# Side-chain preferences of a nanobody modelled against a Pontixanthobacter monooxygenase

A helical methionine lies at the centre of the site that this nanobody covers on antibiotic biosynthesis monooxygenase from Pontixanthobacter, with the binder's CDR2 and CDR3 loops converging on its flexible, nonpolar side chain. All structures and binding outcomes described here are computed, and none has been measured.

Target sequence: MITVIGKIKLPVDQVEKAREALVKAVAATRAEEGCIEYNFAEDVTEPGVLRISEVWDSKERLAPHFKSAHMVEFMTVAATLDVTERKVTMYEVSGSTPL

Starting nanobody: QVQLQESGGGLVQAGGSLRLSCAVSGSVSSIEYEGWYRQAPGKQREFVASIILGVNKAYRDSVKGRFTISRDNAKNTVYLQMNSLKPEDTAVYYCNALLNPWSLLYGGDEYWGQGTQVTVSS

Predicted starting complex, target first:
């Protein structure tokens, strides 16, 4: 099991374009085999910051995600955004316990 | 390893055209993103155009309809055809390559050329 946690920052005037593209990409990604969670959230205290949280069964399940039609389409939009302050980390998780 | 070399820059009058070339060498089969960026004096580098997996193209809004990105797979060369040039297009143009398109969001290995100057006079 792997978890991806991070953030990206955009100019505030580009957030709407990112949101519109992400709604489609998130919906399609959540339907992929091995996707447990896939979320982008706007940070309520930092305008322009999007928080990223993902959970996947394995690296092998995550790898084909980046070549999917919906992610390639999203990346054409992402290329037009002035993304800054990228900090994204993948964690290999040995276990989990519901609280 | 990947190496990028731009060419085709120069001085042109407003309304003119130029074609930039980016020769890609090294481990070229591993590249899934190629792009053109530009930097004017005193400004940050900005996106111009991209091609993903050799087919999916994207453009900065201010260049749509004037600029075209293309790829010659036999020559491992990326082109930027620039038509209807304006003085605000004046910049150093850089070729960029990524092994994986997700590096646009997550970061990762990226390769840059040395740049080619484009100057558009009015």
């Amino acid at each position: 099991m792997i978890t991806v946690i991070g953030k990206i920052k955009l100019p505030v005037d580009q957030v709407e374009k990112a949101r519109e593209a992400l709604v489609k990409a998130v919906a399609a990604t959540r339907a992929e085999e091995g996707c447990i969670e896939y979320n982008f959230a706007e940070d309520v205290t930092e305008p322009g910051v999007l928080r990223i949280s993902e959970v996947w069964d394995s690296k092998e399940r995550l790898a084909p995600h980046f070549k999917s039609a919906h992610m390639v389409e999203f990346m054409t939009v992402a290329a037009t955004l002035d993304v800054t302050e990228r900090k994204v980390t993948m964690y290999e998780v040995s276990g989990s316990t519901p609280l | 390893q990947v190496q990028l070399q731009e060419s085709g820059g120069g001085l042109v009058q407003a309304g003119g055209s130029l074609r930039l070339s980016c020769a890609v060498s090294g481990s070229v089969s591993s590249i899934e993103y190629e792009g053109w960026y530009r930097q004017a004096p005193g400004k940050q580098r900005e996106f111009v155009a991209s091609i993903i997996l050799g087919v999916n193209k994207a453009y900065r809004d201010s260049v749509k309809g004037r600029f075209t990105i293309s790829r010659d797979n036999a020559k491992n060369t990326v082109y930027l055809q620039m038509n209807s040039l304006k003085p605000e297009d004046t910049a150093v143009y850089y070729c960029n390559a990524l092994l994986n398109p997700w590096s646009l969001l997550y970061g990762g290995d990226e390769y840059w050329g040395q740049g080619t100057q484009v100057t558009v006079s009015s």

Numbering is sequential along each chain and follows no antibody scheme. The methionine is target M75, contacted at the outset by binder I52, P101, L104 and L105. Binder W102 and Y106 lie against target F66, while Y33 of CDR1 and F47 of the framework meet target A79. All substitutions are in the binder. Each variant is compared with the parent sequence, meaning the best design at that point.

## CDR3 and CDR2 around target F66 and M75

W102Y, in CDR3, is predicted to be neutral. The tyrosine keeps the tryptophan's contact with target F66 and also reaches M71 and M75. Either aromatic ring appears adequate, but the wider contact brings no evident gain, and the parent sequence is unchanged.

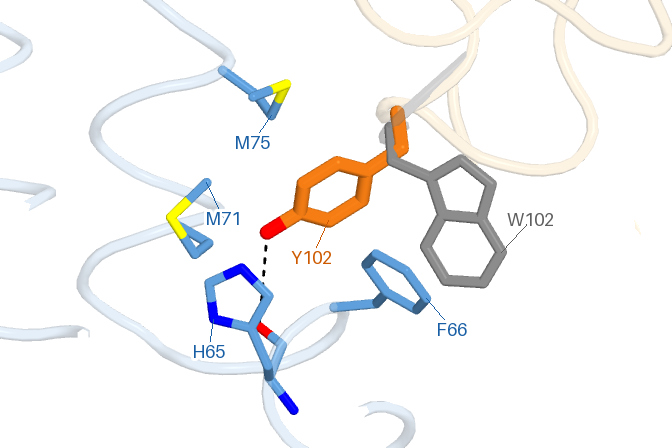
Binder W102Y beside target F66, M71 and M75, with the old side chain in gray, the new one in orange and target residues in blue. Only one of the repeated predictions is pictured each time, with dashes for its possible hydrogen bonds; the text follows the consensus of the predictions, so the two can differ.

Combining P101S, W102F, L104I and L105R in CDR3 makes the modelled interaction much weaker. The original residues cover target F66, F74, M75 and A79, whereas the variant cannot be placed reliably on the target. A charged arginine in the nonpolar surroundings of binder L105 is a plausible cause, although its effect cannot be separated from the others. None is retained.

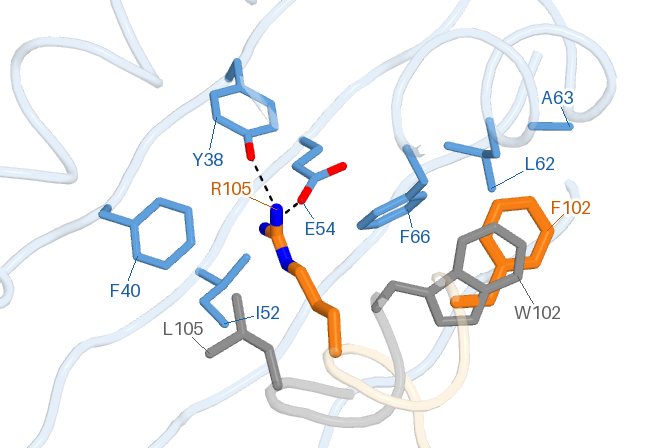
Binder L105R and W102F, with target residues including Y38, F40, E54 and F66.

Y106F leaves predicted binding essentially unchanged and is not adopted. Without its hydroxyl, this CDR3 residue loses a hydrogen bond to target E54. It also gives up packing against target F66 but stays on V88, while binder W102 gains a hydrogen bond to the backbone of target F66. The bond to E54 therefore seems dispensable, or at least replaceable.

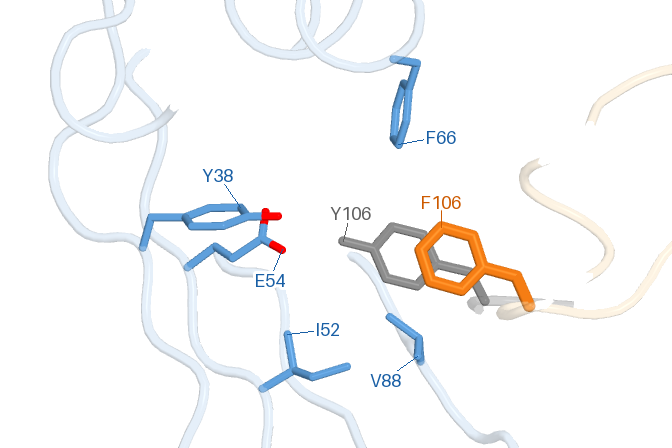
Binder Y106F among target Y38, E54, F66 and V88.

In CDR2, S50Q is predicted to be deleterious. Serine only grazes target A79, and the longer glutamine brushes V72, M75, T76 and A79 without packing firmly. The nanobody shifts, and binder I52 loses its contact with target T76. There may be too little room for a longer polar side chain beside this helix, and serine stays.

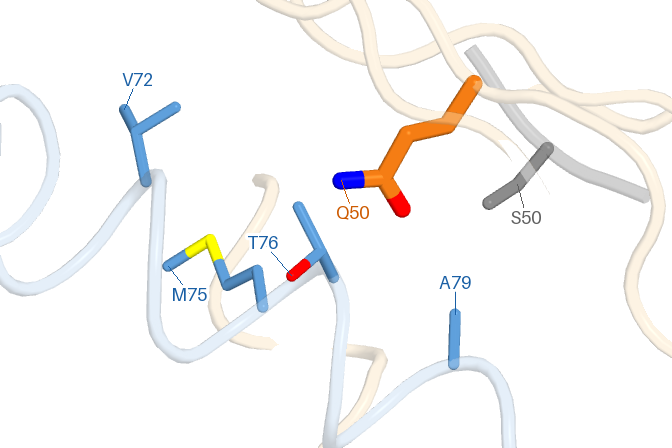
Binder S50Q facing target V72, M75, T76 and A79.

With P101Y in CDR3, the modelled interaction gets much stronger. Proline packs only against target M75, whereas tyrosine lies against F66, M71, V72 and M75 and forms a hydrogen bond to the F66 backbone. Its ring appears to fill a nonpolar hollow while its hydroxyl finds a polar partner. The gain comes despite the loss of a salt bridge between binder E32 and target K67, and this variant becomes the parent sequence.

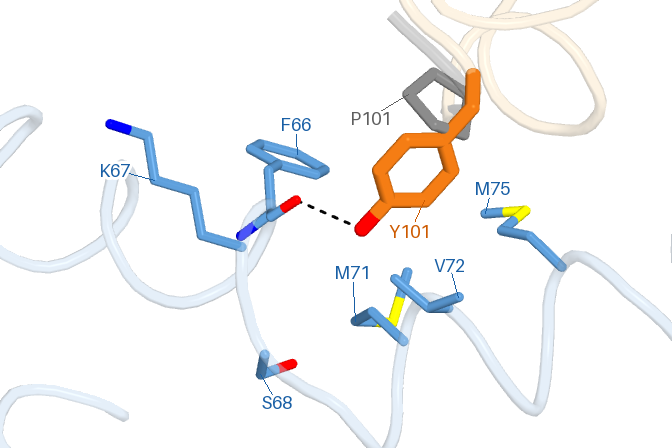
Binder P101Y with target F66, M71, V72 and M75.

## Contacts spanning the target's helices and strands

The variant carrying K57P in CDR2 and Y101L, L105F and Y106E in CDR3 is predicted to be strongly deleterious. Leucine at 101 keeps only target M75 from the tyrosine's contacts. Glutamate at 106 loses the parent's hydrogen bonds to target Y38 and E54 and its packing against F66 and V88, perhaps partly because E54 repels a like charge. Binder F105 trades target F40 for F74, and P57 loses a faint contact with target T76. Salt bridges from binder E32 and D61 to target K67 and K17, respectively, do not compensate, and the set is discarded.

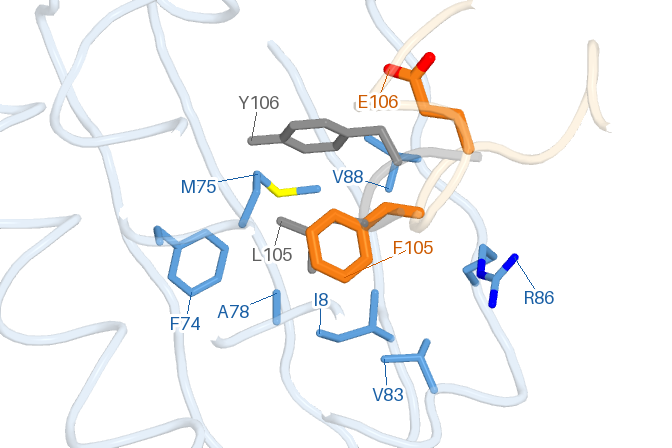
Binder L105F and Y106E, with target I8, F74, M75, R86 and V88.

Together, I52V, N56A and K57Y in CDR2 and L104Y in CDR3 greatly weaken the modelled interaction. Binder Y104 retains the leucine's contacts, adding packing against target A78 and V83 and hydrogen bonds to the backbone of A79 and L81. However, binder L105 loses target F40 and M75, and the shorter V52 loses target T76; positions 56 and 57 remain marginal. The bulky tyrosine may gain its contacts at its neighbour's expense, though this variant does not isolate it. The parent sequence stands.

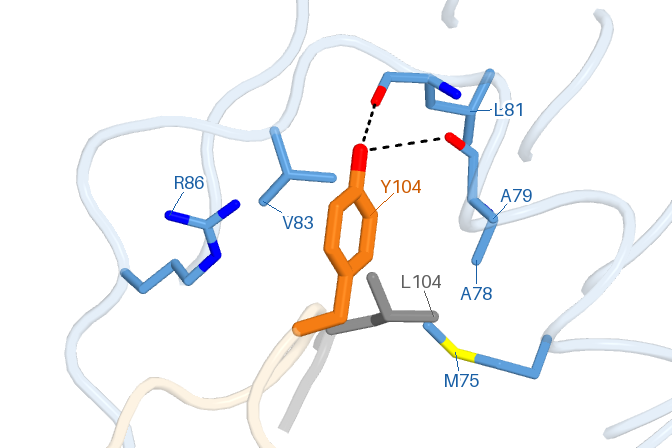
Binder L104Y beside target A78, A79, L81, V83 and R86.

Introducing W102I, L104F, Y106I and G107I across CDR3 is also predicted to be highly deleterious. No dependable binding geometry emerges, so the new contacts are unknown. The variant removes aromatic rings that rest on target F66, enlarges the leucine next to M75 and A79, and replaces a flexible glycine near R86 with a branched residue. Any of these could disturb the loop, and none is kept.

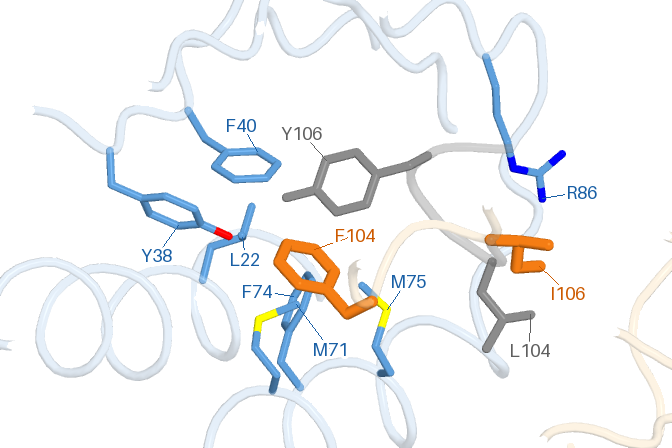
Binder L104F and Y106I superimposed on the parent's pose, with target Y38, F40, F74, M75 and R86.

I52L and Y59L in CDR2, combined with L105M and Y106W in CDR3, have little net effect on predicted binding. Methionine preserves the leucine's contacts with target I8, F40 and M75, and tryptophan covers F66 and V88 without the tyrosine's hydrogen bonds. Binder L52 loses target T76, but binder N56 picks it up, L53 settles against target V72, and D61 pairs with target K17. Conserved nonpolar character probably explains the tolerance, although opposing effects could cancel. The variant is not carried forward.

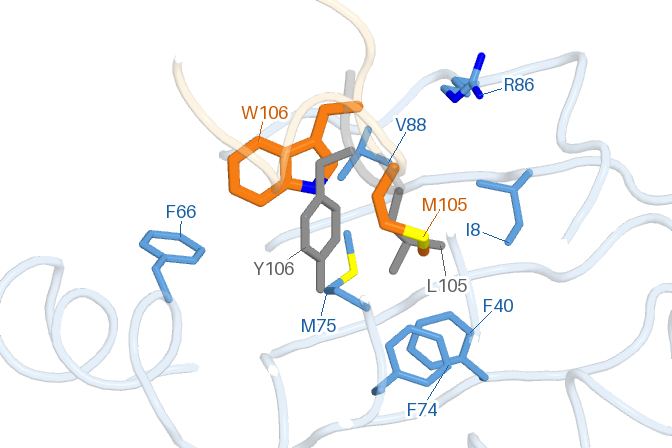
Binder L105M and Y106W, with target I8, F40, F66, M75 and V88.

L105I alone is predicted to be beneficial. Isoleucine keeps target I8, F40 and M75 and adds F74 and A78, so branching closer to the backbone seems to fit this nonpolar space between strands and helix better. Elsewhere, binder Y106 gains contact with target M75, and target K67 both packs against binder W102 and regains its salt bridge with E32. The substitution enters the parent sequence.

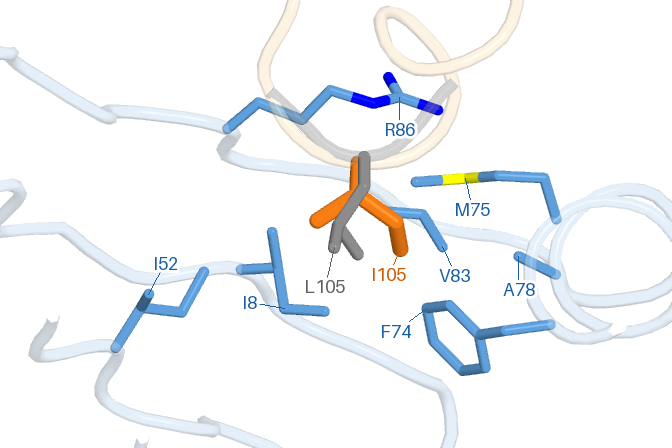
Binder L105I among target I8, F74, M75 and A78.

## CDR2 and CDR3 along the helical face

The modelled interaction gets stronger with L53F, V55R and K57I in CDR2 together with W102Y in CDR3. Binder F53 packs against target V72, which leucine only skims. Binder R55 has no persistent target contact, I57 stays at the fringe of target T76, and Y102 keeps target F66 but loses K67, as does binder E32. The added packing at 53 is a reasonable explanation, given that W102Y is neutral in the starting design, but no single substitution can be credited. All four pass into the parent sequence.

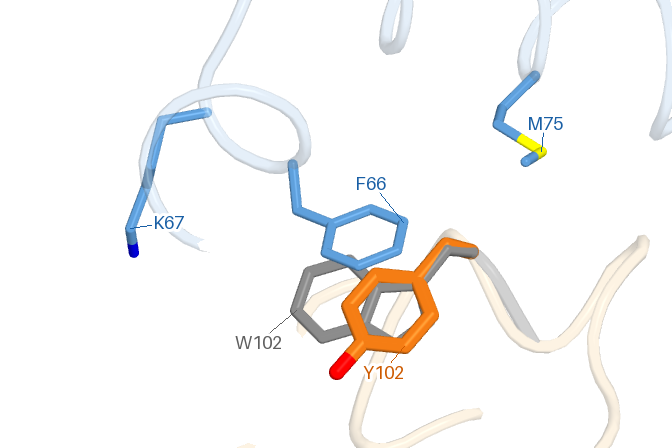
Binder W102Y with target F66, K67 and M75.

Y101D makes the modelled interaction much weaker and is rejected. Aspartate makes only glancing contact with target F66 and M75, losing both the ring's packing and the hydrogen bond to the F66 backbone. Binder I52 also loses target T76, and Y106 loses target M75. A short, charged side chain is presumably ill suited to this nonpolar hollow, even though binder E32 again pairs with target K67.

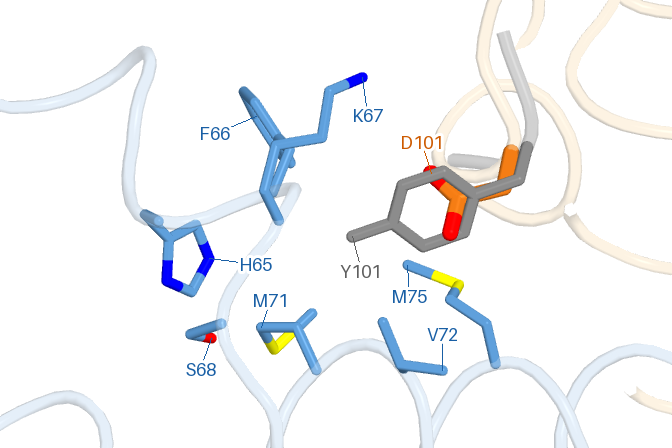
Binder Y101D beside target F66, M71, V72 and M75.

Y59E, in CDR2, is predicted to be neutral. Tyrosine scarcely reaches target T80, and glutamate has no lasting contact, consistent with a peripheral position that can accept a charge. The parent sequence keeps tyrosine.

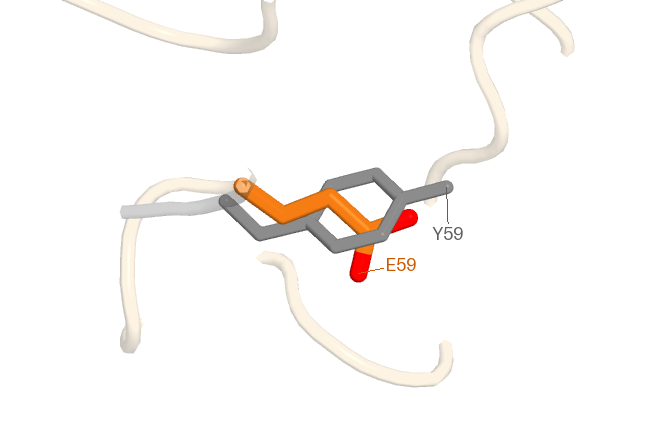
Binder Y59E, with no target residue close enough to be drawn.

Predicted binding is likewise about the same after N56S. Asparagine in CDR2 packs against target V72, while the smaller serine only brushes V72 and T76. That packing appears to contribute little, and the substitution is not taken up.

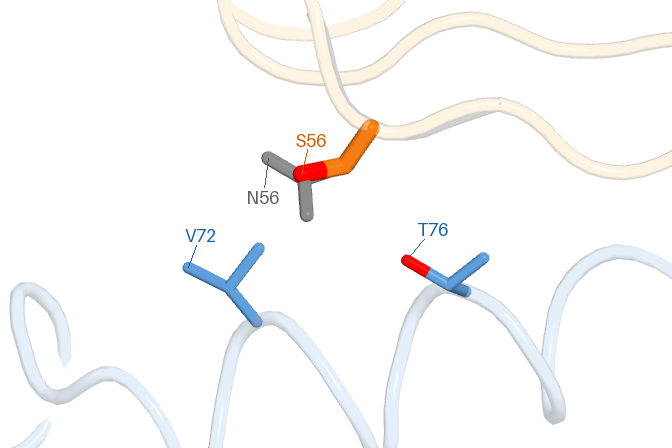
Binder N56S next to target V72 and T76.

## The CDR3 segment between target F66 and R86

S103K weakens the modelled interaction. The serine's backbone forms a hydrogen bond to target R86, whereas lysine is left in only faint contact with it. Binder I105 also loses target F40, and Y106 loses target M75. A long, positive side chain near an arginine may shift the loop and unseat its neighbours. Serine is retained.

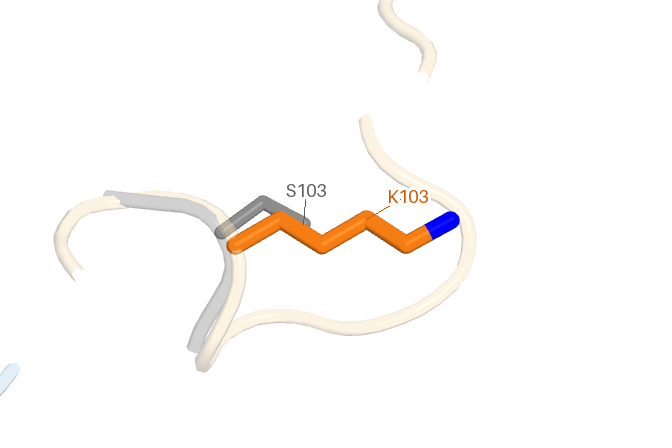
Binder S103K, with no target residue near enough to appear.

Y106Q is predicted to be deleterious and is not kept. Tyrosine forms a hydrogen bond to target E54 and packs against E54, F66, M75 and V88, of which glutamine retains only V88. Binder I105 loses target F40 as well, while the E32 salt bridge to target K67 returns. A flexible amide apparently cannot replace the broad surface of a ring.

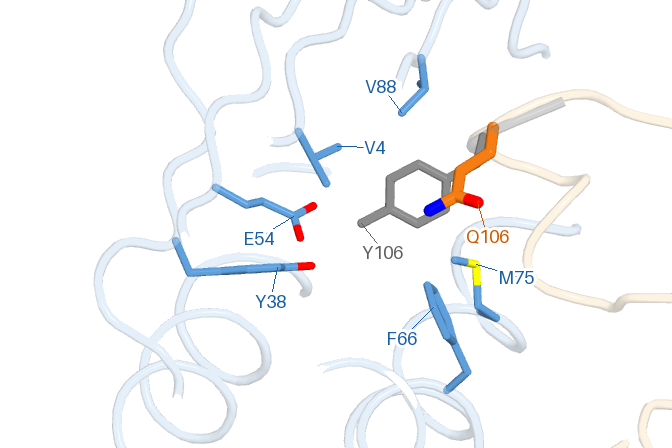
Binder Y106Q among target E54, F66, M75 and V88.

With Y101F, the modelled interaction gets weaker. Phenylalanine still packs against target F66, M71, V72 and M75, and binder E32 regains target K67, but the hydrogen bond to the F66 backbone is gone. Because the side chains differ only by a hydroxyl, that bond probably adds to what the ring provides. Tyrosine remains in the parent sequence.

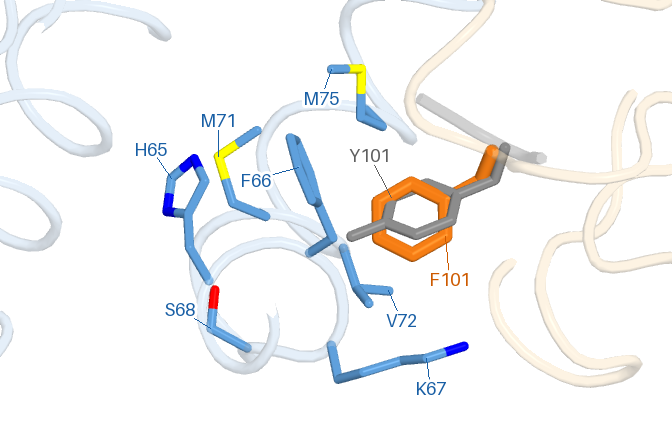
Binder Y101F with target F66, M71, V72 and M75.

The prediction for Y106L is deleterious, so the parent sequence is unchanged. Leucine keeps target F66 and V88 but loses E54 and M75, and binder I105 again loses target F40. Since phenylalanine is tolerated in the starting design without bonding to E54, the missing aromatic ring is a likelier cause than the missing hydroxyl.

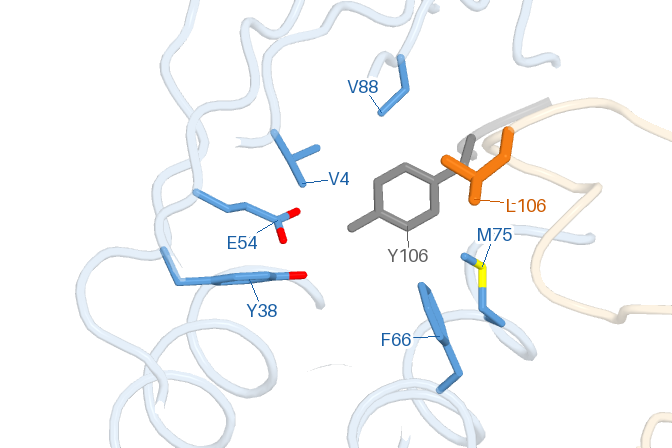
Binder Y106L beside target E54, F66, M75 and V88.

Y102P makes the modelled interaction far weaker and is discarded. Proline still contacts target F66, and the only loss elsewhere is between binder Y106 and target M75. The contacts do not explain so large an effect; proline's restricted backbone may disfavour the loop's bound shape.

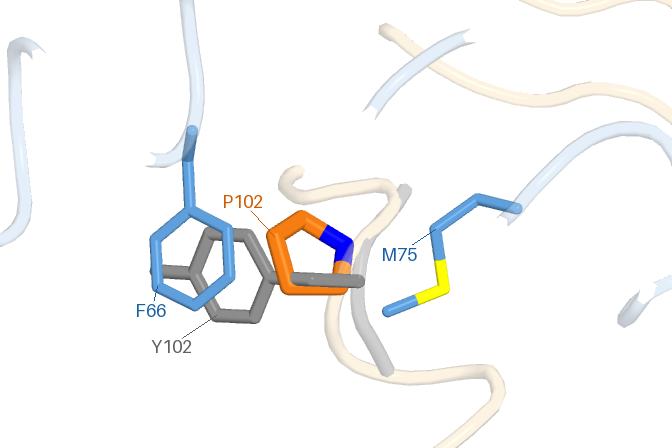
Binder Y102P with target F66 and M75.

## The interface as a whole

The best design carries L53F, V55R, K57I, P101Y, W102Y and L105I. Its interface is modelled with confidence, and its predicted interaction is much stronger than that of the starting nanobody.

Final nanobody: QVQLQESGGGLVQAGGSLRLSCAVSGSVSSIEYEGWYRQAPGKQREFVASIIFGRNIAYRDSVKGRFTISRDNAKNTVYLQMNSLKPEDTAVYYCNALLNYYSLIYGGDEYWGQGTQVTVSS

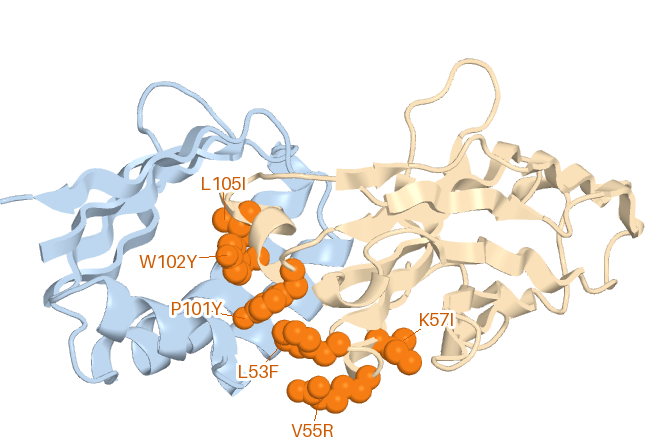
The final complex, with the target in pale blue, the binder in pale orange and side chains that differ from the start as orange spheres.

The predictions favour a binder whose CDR3 covers the nonpolar surface around target F66 and M75. The clearest preference is for tyrosine at binder position 101, supplying both a ring and a hydrogen bond to the target backbone. Position 105 favours isoleucine against target I8, F40, F74, M75 and A78. Positions 102 and 106 suit aromatic residues, with some latitude in the ring, while S103 and L104 hold backbone hydrogen bonds to target R86. Binder Y33, F47, I52 and F53 add packing along the helix, position 50 appears best kept small, and positions 56 and 59 tolerate the changes tried alone.

The predictions disfavour aspartate at 101, proline at 102, lysine at 103, non-aromatic residues at 106 and extensive simultaneous replacement of CDR3. They give little reason to preserve the salt bridge to target K67 at the cost of packing, since it appears in stronger and weaker modelled complexes alike.